Researcher: The target is a PE domain-containing protein from Nocardioides.

Target sequence: MSGEVRVDPPSLRRLATELDDVITLLAAAQQSISDSDTQADAFSPSGQPLAYAFLGAIEYAGNDAYEQAAQVASIQRRLNRTADQWEEAEEASTVRVIR

Starting minibinder: SYPDEKFAAFKIFVDLAEERVKELIEGEVDEDALKELRAIRNQLVKIHDIEVLTTDDPRYDEGLKIAERLIKEIEEYLEKAESN

Predicted complex (target, then binder):
């Protein structure tokens, strides 16, 4: 039973739905960044270089998470579109048989 | 390049965090130091968690381990200082 892959519209749609969890994780991470209180007033003058370094690092990380979420959403749309196309081909074949 | 710049920003942050945490822990215990350590711990957690989620580049491995160690070190220090 190992290695068998079922590629059918319901399986494609289930996979697309499972990708919602990944998108949610990435969005939550990005929201945490957006909601970040830098706590700038918690840093002494000696700590300010670190406070600024955080802003640089978190901006890059947030942009990466955003881009990854967009890529996952694109995969999700392609899965659903492929499922639609498969169903349309099946419907076209069925209609041709009916007199 | 963007991947190299992203890694450089991460590395600079972790290196500075390591240095600053050491300075604060080895310094005198006061409320300002504890407040700054809490802020650094929050920064470390945010960066660590998002990089673990989003990167598979092995260059990050050392920095992620350092962040984990620093988070634990800060939490233990704060617990000890706040219990006294």
């Amino acid at each position: 039973m190992s290695g068998e892959v079922r590629v059918d519209p319901p399986s494609l749609r289930r996979l697309a739905t499972e990708l919602d969890d990944v998108i949610t994780l990435l969005a939550a991470a990005q929201q945490s960044i957006s909601d970040s209180d830098t706590q700038a007033d918690a840093f002494s003058p000696s700590g300010q270089p670190l406070a600024y370094a955080f802003l640089g690092a978190i901006e890059y990380a947030g942009n990466d998470a955003y881009e990854q979420a967009a890529q996952v959403a694109s995969i999700q749309r392609r899965l659903n579109r492929t499922a639609d196309q498969w169903e349309e081909a099946e419907e076209a074949s069925t209609v041709r048989v009916i007199r | 390049s963007y991947p190299d710049e992203k890694f450089a920003a991460f590395k600079i942050f972790v290196d500075l965090a390591e240095e600053r945490v050491k300075e604060l822990i080895e310094g005198e215990v006061d409320e300002d130091a504890l407040k700054e350590l809490r802020a650094i711990r929050n920064q470390l957690v945010k960066i660590h968690d998002i990089e673990v989620l989003t990167t598979d580049d092995p260059r990050y491995d050392e920095g992620l381990k350092i962040a984990e160690r620093l988070i634990k070190e800060i939490e233990e220090y704060l617990e000890k200082a706040e219990s006294n």

All structures and binding effects discussed here are predicted by computation, not measured.

What happens with L16R and E36F in the binder?

Modeller: The pair is predicted to destabilize the complex severely, and no reliable binding arrangement emerges. In the starting design, Leu16 rests on target Leu50, while Glu36 lies against target Phe43 and hydrogen-bonds to the side chain and backbone of Ser44. Adding charge beside a hydrophobic residue or removing those bonds could each be costly.

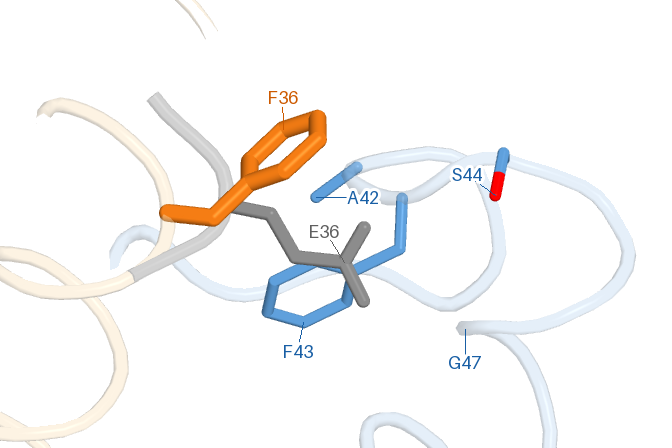
E36F near target Phe43 and Ser44, with the old side chain gray, the new one orange and target residues blue. Dashes in these pictures mark polar contacts in a single prediction; the text goes by what most predictions agree on, which may be fewer bonds.

Researcher: What about Y2W with K46R?

Modeller: They are predicted to be harmless, but no improvement, so the starting design remains the current lead. Trp2, on the binder's first helix, covers target Tyr60 and Asp64 without tyrosine's hydrogen bond to the Tyr60 backbone. On the second helix, Arg46 trades lysine's contact with target Phe54 for hydrogen bonds to Ser32 and Ser36. Gains and losses may cancel.

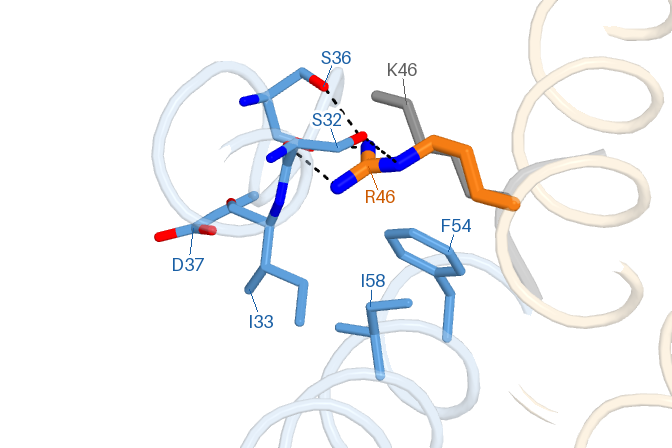
K46R with target Ser32, Ser36 and Phe54.

Researcher: And F10V with A39V?

Modeller: This variant underperforms in silico. Binder position 10 only grazes target Ala57 with either side chain, and Val39 meets target Gln39 and Phe43 just as alanine does. The contacts don't explain the drop, although valine generally favors helices less than alanine.

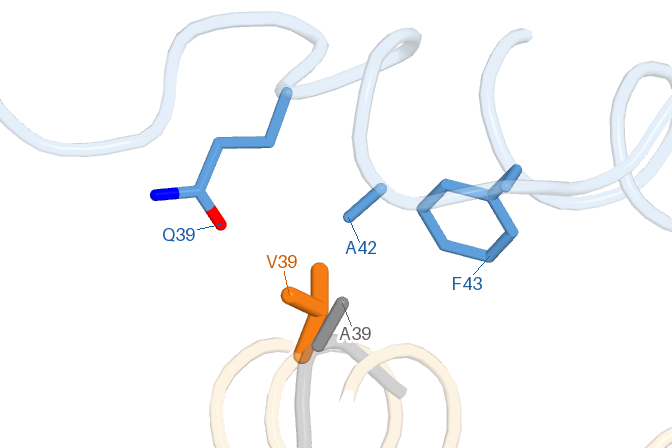
A39V beside target Gln39 and Phe43.

Researcher: How do K6R and K46L fare?

Modeller: They are predicted to stabilize the complex, and this variant becomes the current lead. Arg6 keeps lysine's salt bridge to target Asp64 and its contact with Tyr60, and adds Ala61. Leu46 still touches target Phe54 and also reaches Ser32 and Ile58. Leucine plausibly suits this largely hydrophobic patch, but either mutation could supply the gain. It comes despite binder Phe13 losing target Ala57 and binder Ile50 losing target Ala29.

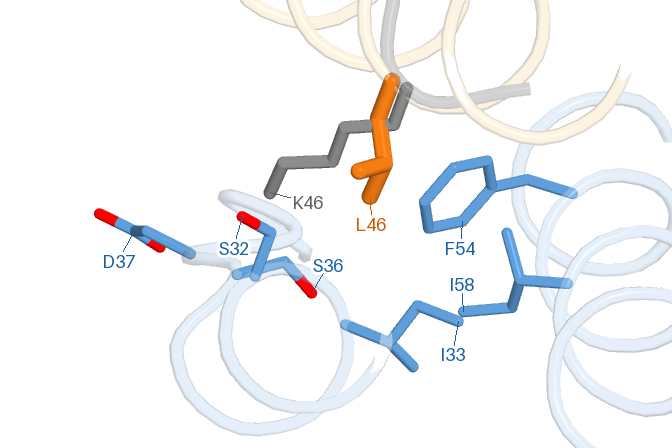
K46L among target Ser32, Phe54 and Ile58.

Researcher: What does adding A9R and A17L do?

Modeller: It is predicted to diminish binding sharply, leaving no dependable model of the complex. Binder Ala9 originally sits against target Ala57 and Tyr60, and binder Ala17 against target Leu50. Alanine lets helices approach closely, so one or both larger side chains may hold the partners apart.

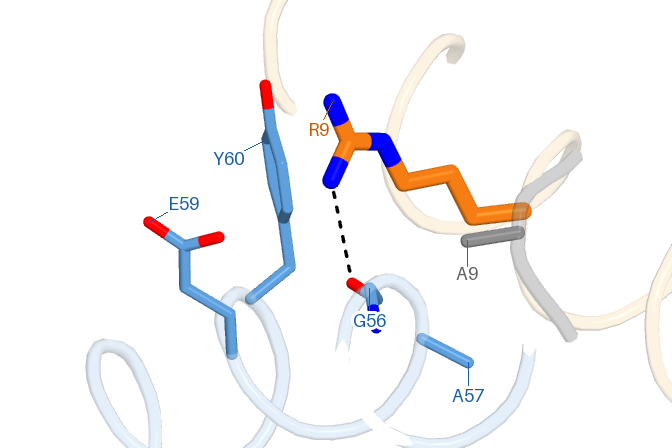
A9R near target Ala57 and Tyr60.

Researcher: How about F13M and L53Y?

Modeller: The combination is predicted to be harmful. Met13 keeps target Ala53 and Phe54 and picks up Ala57, but lacks phenylalanine's contact with Leu50. Binder Tyr53 touches only target Leu25, whereas leucine also meets Leu26. Target Phe54 also exchanges binder Leu46 and Ile47 for Ile40 and Leu44, suggesting a less favorable hydrophobic fit.

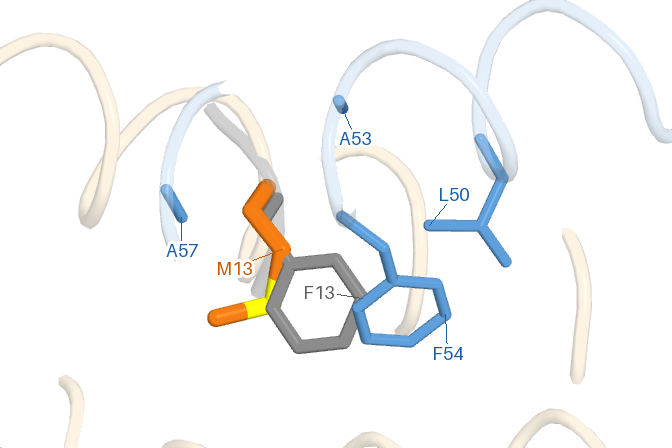
F13M with target Leu50, Ala53, Phe54 and Ala57.

Researcher: And L46Q paired with L53F?

Modeller: That underperforms the current lead in silico. Gln46 hydrogen-bonds to target Ser36 and still meets Phe54, but gives up Ser32 and Ile58. Binder Phe53 retains both target Leu25 and Leu26. A hydrogen bond may be poor compensation for leucine's packing at position 46, though the new ring could also contribute.

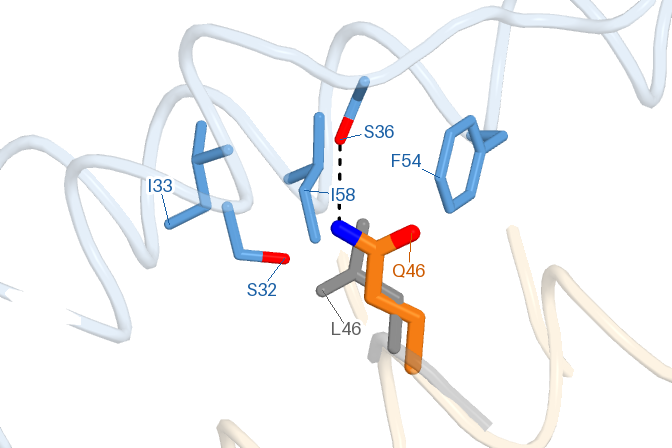
L46Q with target Ser32, Ser36, Phe54 and Ile58.

Researcher: What comes of R6K with Q43W?

Modeller: They are predicted to diminish binding. Lys6 preserves the salt bridge to target Asp64 but drops Ala61. Binder Trp43 keeps glutamine's partners, target Phe43 and Phe54, adds Ala40 and Ala51, and hydrogen-bonds to Gln39. However, binder Glu36 loses its bond to the target Ser44 backbone, so the bulky ring may disturb that loop.

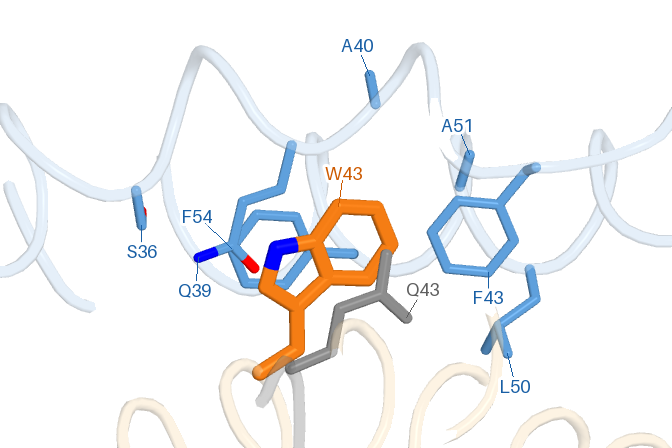
Q43W among target Gln39, Ala40, Phe43, Ala51 and Phe54.

Researcher: What about R6L and F13Q?

Modeller: They are predicted to be very harmful, with no credible placement of the binder. Leucine cannot replace Arg6's salt bridge to target Asp64. Glutamine puts a polar amide where binder Phe13 lies on target Leu50, Ala53 and Phe54. Either mismatch might be responsible.

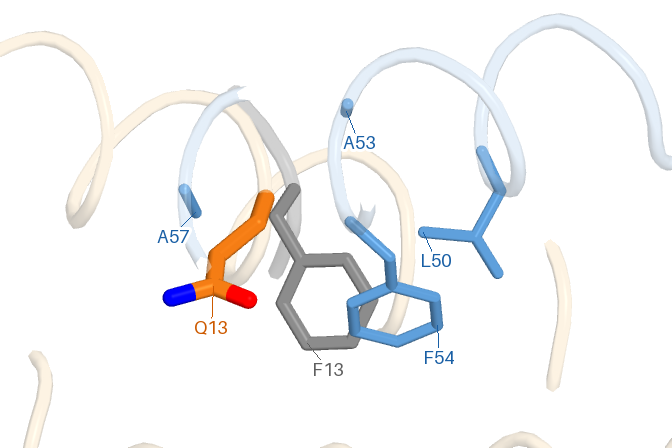
F13Q near target Leu50, Ala53 and Phe54.

Researcher: How does the binder respond to R20D and T54F?

Modeller: The variant is predicted to destabilize the complex. Arg20 hydrogen-bonds to target Ser44 and stretches across Ser46, Gly47 and Leu50, while the shorter aspartate reaches only Leu50. Binder Phe54 adds target Leu26 and Asp64 to threonine's Ala65 and Gln68, but the backbone hydrogen bond to Gln68 disappears. The extra packing may not repay the two lost bonds.

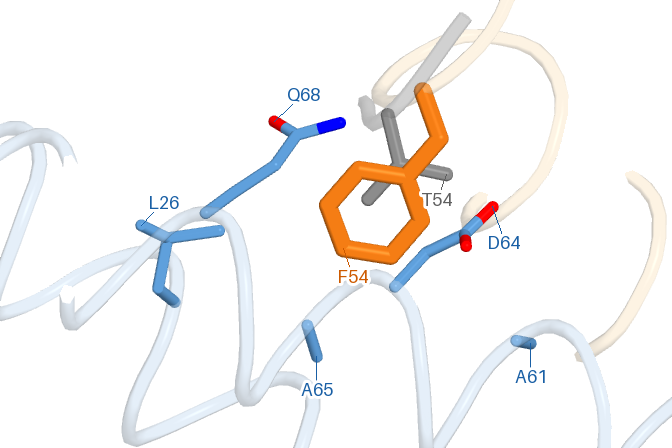
T54F with target Leu26, Asp64, Ala65 and Gln68.

Researcher: And L46Y together with I50M?

Modeller: This pair underperforms in silico. Tyr46 keeps leucine's partners and adds target Ile33. Met50 retains target Ala61 but swaps Ile33 for Ala29 and Ala65, while binder Ala39 slips off target Gln39. Crowding is possible, but the contacts give no clear explanation.

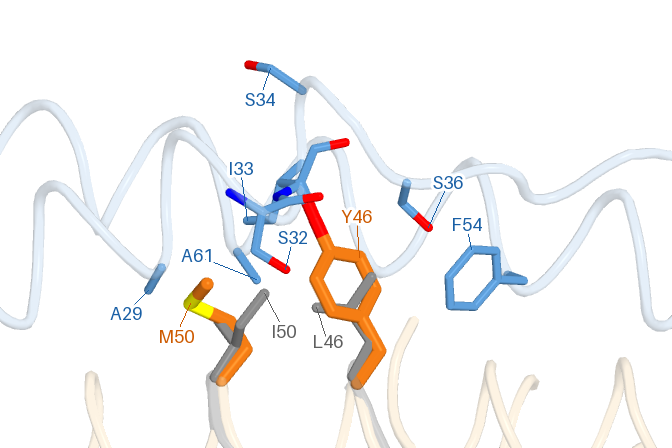
L46Y and I50M near target Ala29, Ser32, Ile33, Phe54 and Ala61.

Researcher: What do Y2F and R38L do?

Modeller: They are predicted to leave binding essentially unchanged, and neither is kept. Phe2 lies on target Tyr60 as tyrosine does, suggesting the hydroxyl is dispensable in this design. Binder position 38 has no lasting contact with the target as either arginine or leucine.

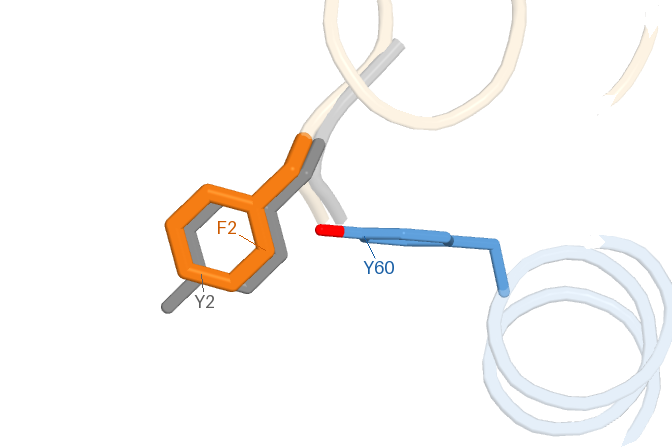
Y2F beside target Tyr60.

Researcher: How about I50V and T54V?

Modeller: They are predicted to boost binding, and both join Arg6 and Leu46 in the current lead. Val50 holds target Ile33 and Ala61 with one carbon fewer. Val54 replaces threonine's hydroxyl with a methyl, keeps target Ala65 and the backbone bond to Gln68, and shifts its other packing from Gln68 to Asp64.

Elsewhere, binder Phe13 regains target Ala57 and Tyr2 hydrogen-bonds to target Asp64, while Glu5 draws back from target Tyr60. Compact nonpolar side chains may seat the binder better, though the two mutations' effects can't be separated.

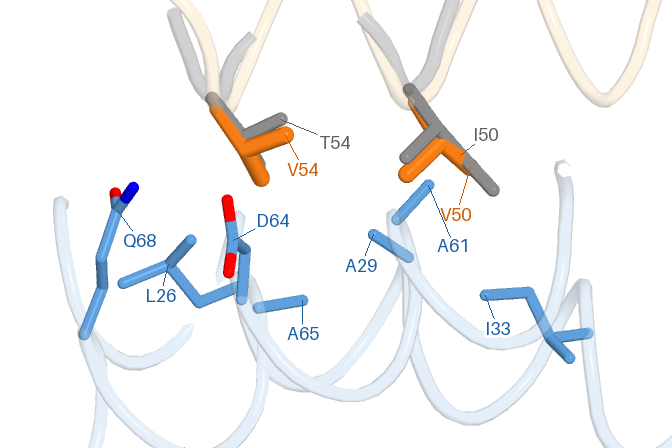
I50V and T54V with target Ile33, Ala61, Asp64, Ala65 and Gln68.

Researcher: What happens with K35A and E51S?

Modeller: The pair is predicted to be harmful. Lys35 rests on target Ala42, which alanine scarcely reaches. Ser51 loses glutamate's faint contact with target Ala57 and Ala61, and binder Tyr2 loses its bond to target Asp64. These peripheral side chains may matter more than their light contacts suggest.

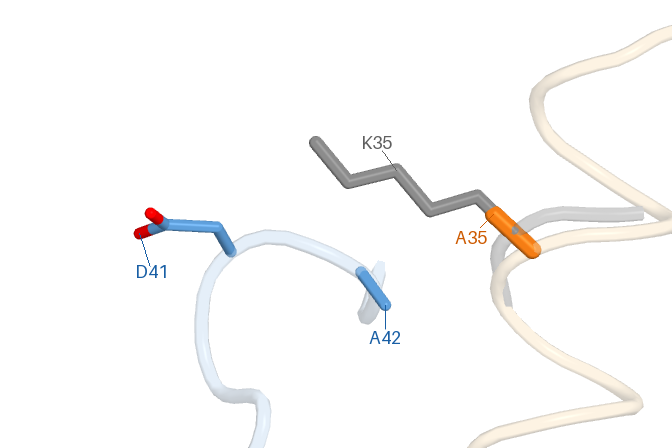
K35A near target Asp41 and Ala42.

Researcher: And A9L with I47V?

Modeller: The variant performs on a par with the current lead in silico and isn't carried forward. Leu9 keeps target Tyr60 and adds Gly56, so position 9 can take more than alanine. Val47 keeps target Phe54 but no longer reaches Ala57 or Ile58. One mutation may offset the other.

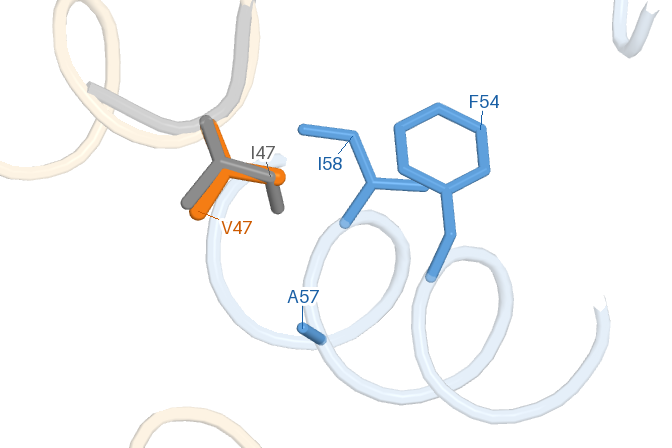
I47V with target Phe54, Ala57 and Ile58.

Researcher: What about A17V and Q43T?

Modeller: They are predicted to diminish binding. Val17 still touches target Leu50, and Thr43 still meets target Phe43 and Phe54. The losses lie elsewhere: binder Tyr2, Phe13 and Leu16 part from target Asp64, Ala57 and Pro49, respectively. Both new side chains branch next to the backbone, which might shift the helices.

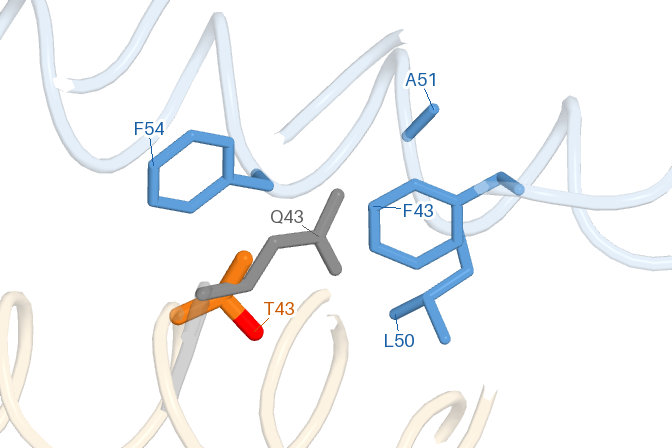
Q43T with target Phe43 and Phe54.

Researcher: How do F13R and Q43M fare?

Modeller: They underperform drastically in silico, and no trustworthy bound structure results. Arginine brings a charge to where binder Phe13 covers target Leu50, Ala53, Phe54 and Ala57. That seems likelier to hurt than methionine replacing glutamine against target Phe43 and Phe54, but neither mutation appears alone.

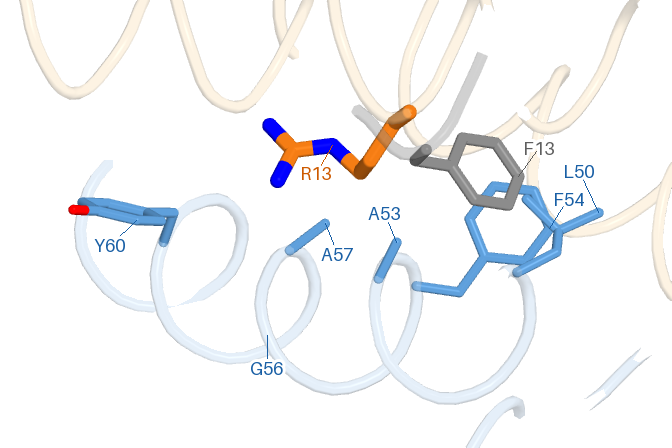
F13R near target Leu50, Ala53, Phe54 and Ala57.

Researcher: And E5R with E36A?

Modeller: They are predicted to destabilize the complex greatly. Binder position 5 merely brushes target Tyr60 before and after. Ala36 touches target Asp41 but loses glutamate's packing on Ala42 and Phe43 and both bonds to Ser44. Binder Arg20 also leaves target Ser44 and forms a salt bridge with Asp41. Losing the hold on this loop is the likely cause.

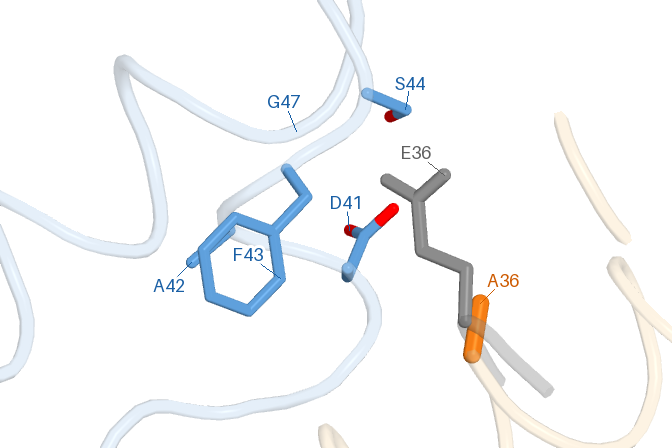
E36A with target Asp41, Ala42, Phe43 and Ser44.

Researcher: What about F13V and E36F?

Modeller: They are predicted to be harmful. Val13 keeps target Ala53, Phe54 and Ala57 but misses Leu50, which binder Ala17 also loses. Phe36 lies against target Phe43 and Ser44 without glutamate's hydrogen bonds. A bound structure persists here, so E36F need not abolish one, and L16R may have contributed to the earlier collapse.

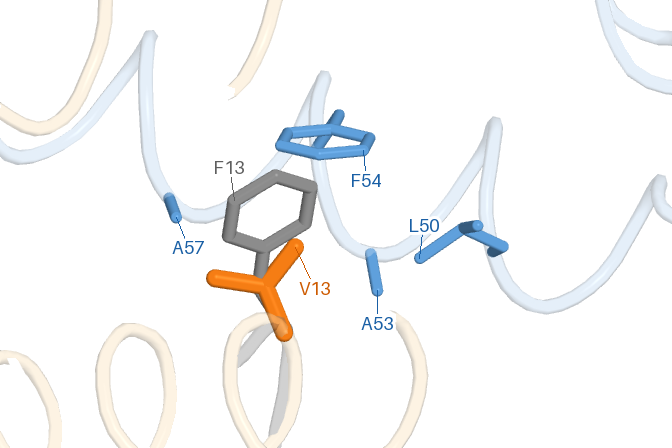
F13V with target Leu50, Ala53, Phe54 and Ala57.

Researcher: Which design comes out best overall?

Modeller: The one carrying K6R, K46L, I50V and T54V. It far outperforms the starting design in silico, and its interface is predicted with confidence.

Final sequence: SYPDERFAAFKIFVDLAEERVKELIEGEVDEDALKELRAIRNQLVLIHDVEVLVTDDPRYDEGLKIAERLIKEIEEYLEKAESN

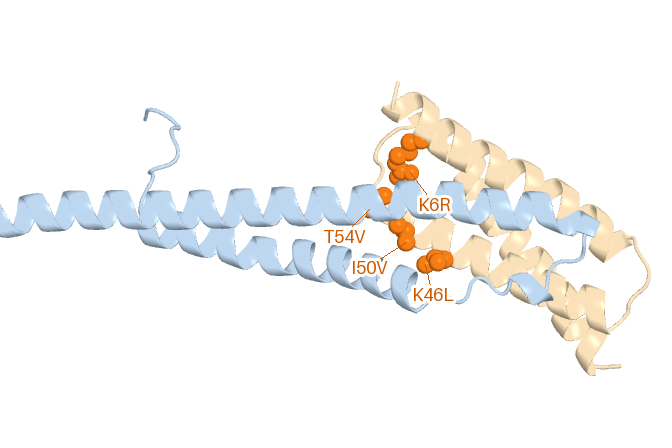
The final complex, with the target pale blue, the binder pale orange and side chains that differ from the start as orange spheres.

Researcher: What does this target want from a binder?

Modeller: The predictions favor a hydrophobic center with polar anchors, though paired mutations make each position's preference an inference. Binder Phe13 covers target Leu50, Ala53, Phe54 and Ala57, and every variant replacing it does worse. Leu16, a small Ala17 and Ile40 surround target Leu50, while Gln43, Leu46 and Ile47 surround target Phe54. Further along the binder, compact valines are favored at 50 and 54, with Leu53 against target Leu25 and Leu26.

For anchors, the predictions favor binder Glu36 and Arg20 hydrogen-bonding to target Ser44, and Arg6 pairing with target Asp64. Binder positions 2 and 38 appear tolerant, and position 9 accepts leucine alongside Val47.

They disfavor polar or charged side chains at binder position 13, removal of the anchors, and added bulk at 17, 43, 50 or 54. Touching more target residues does not reliably improve predicted binding, especially when an existing hydrogen bond is lost.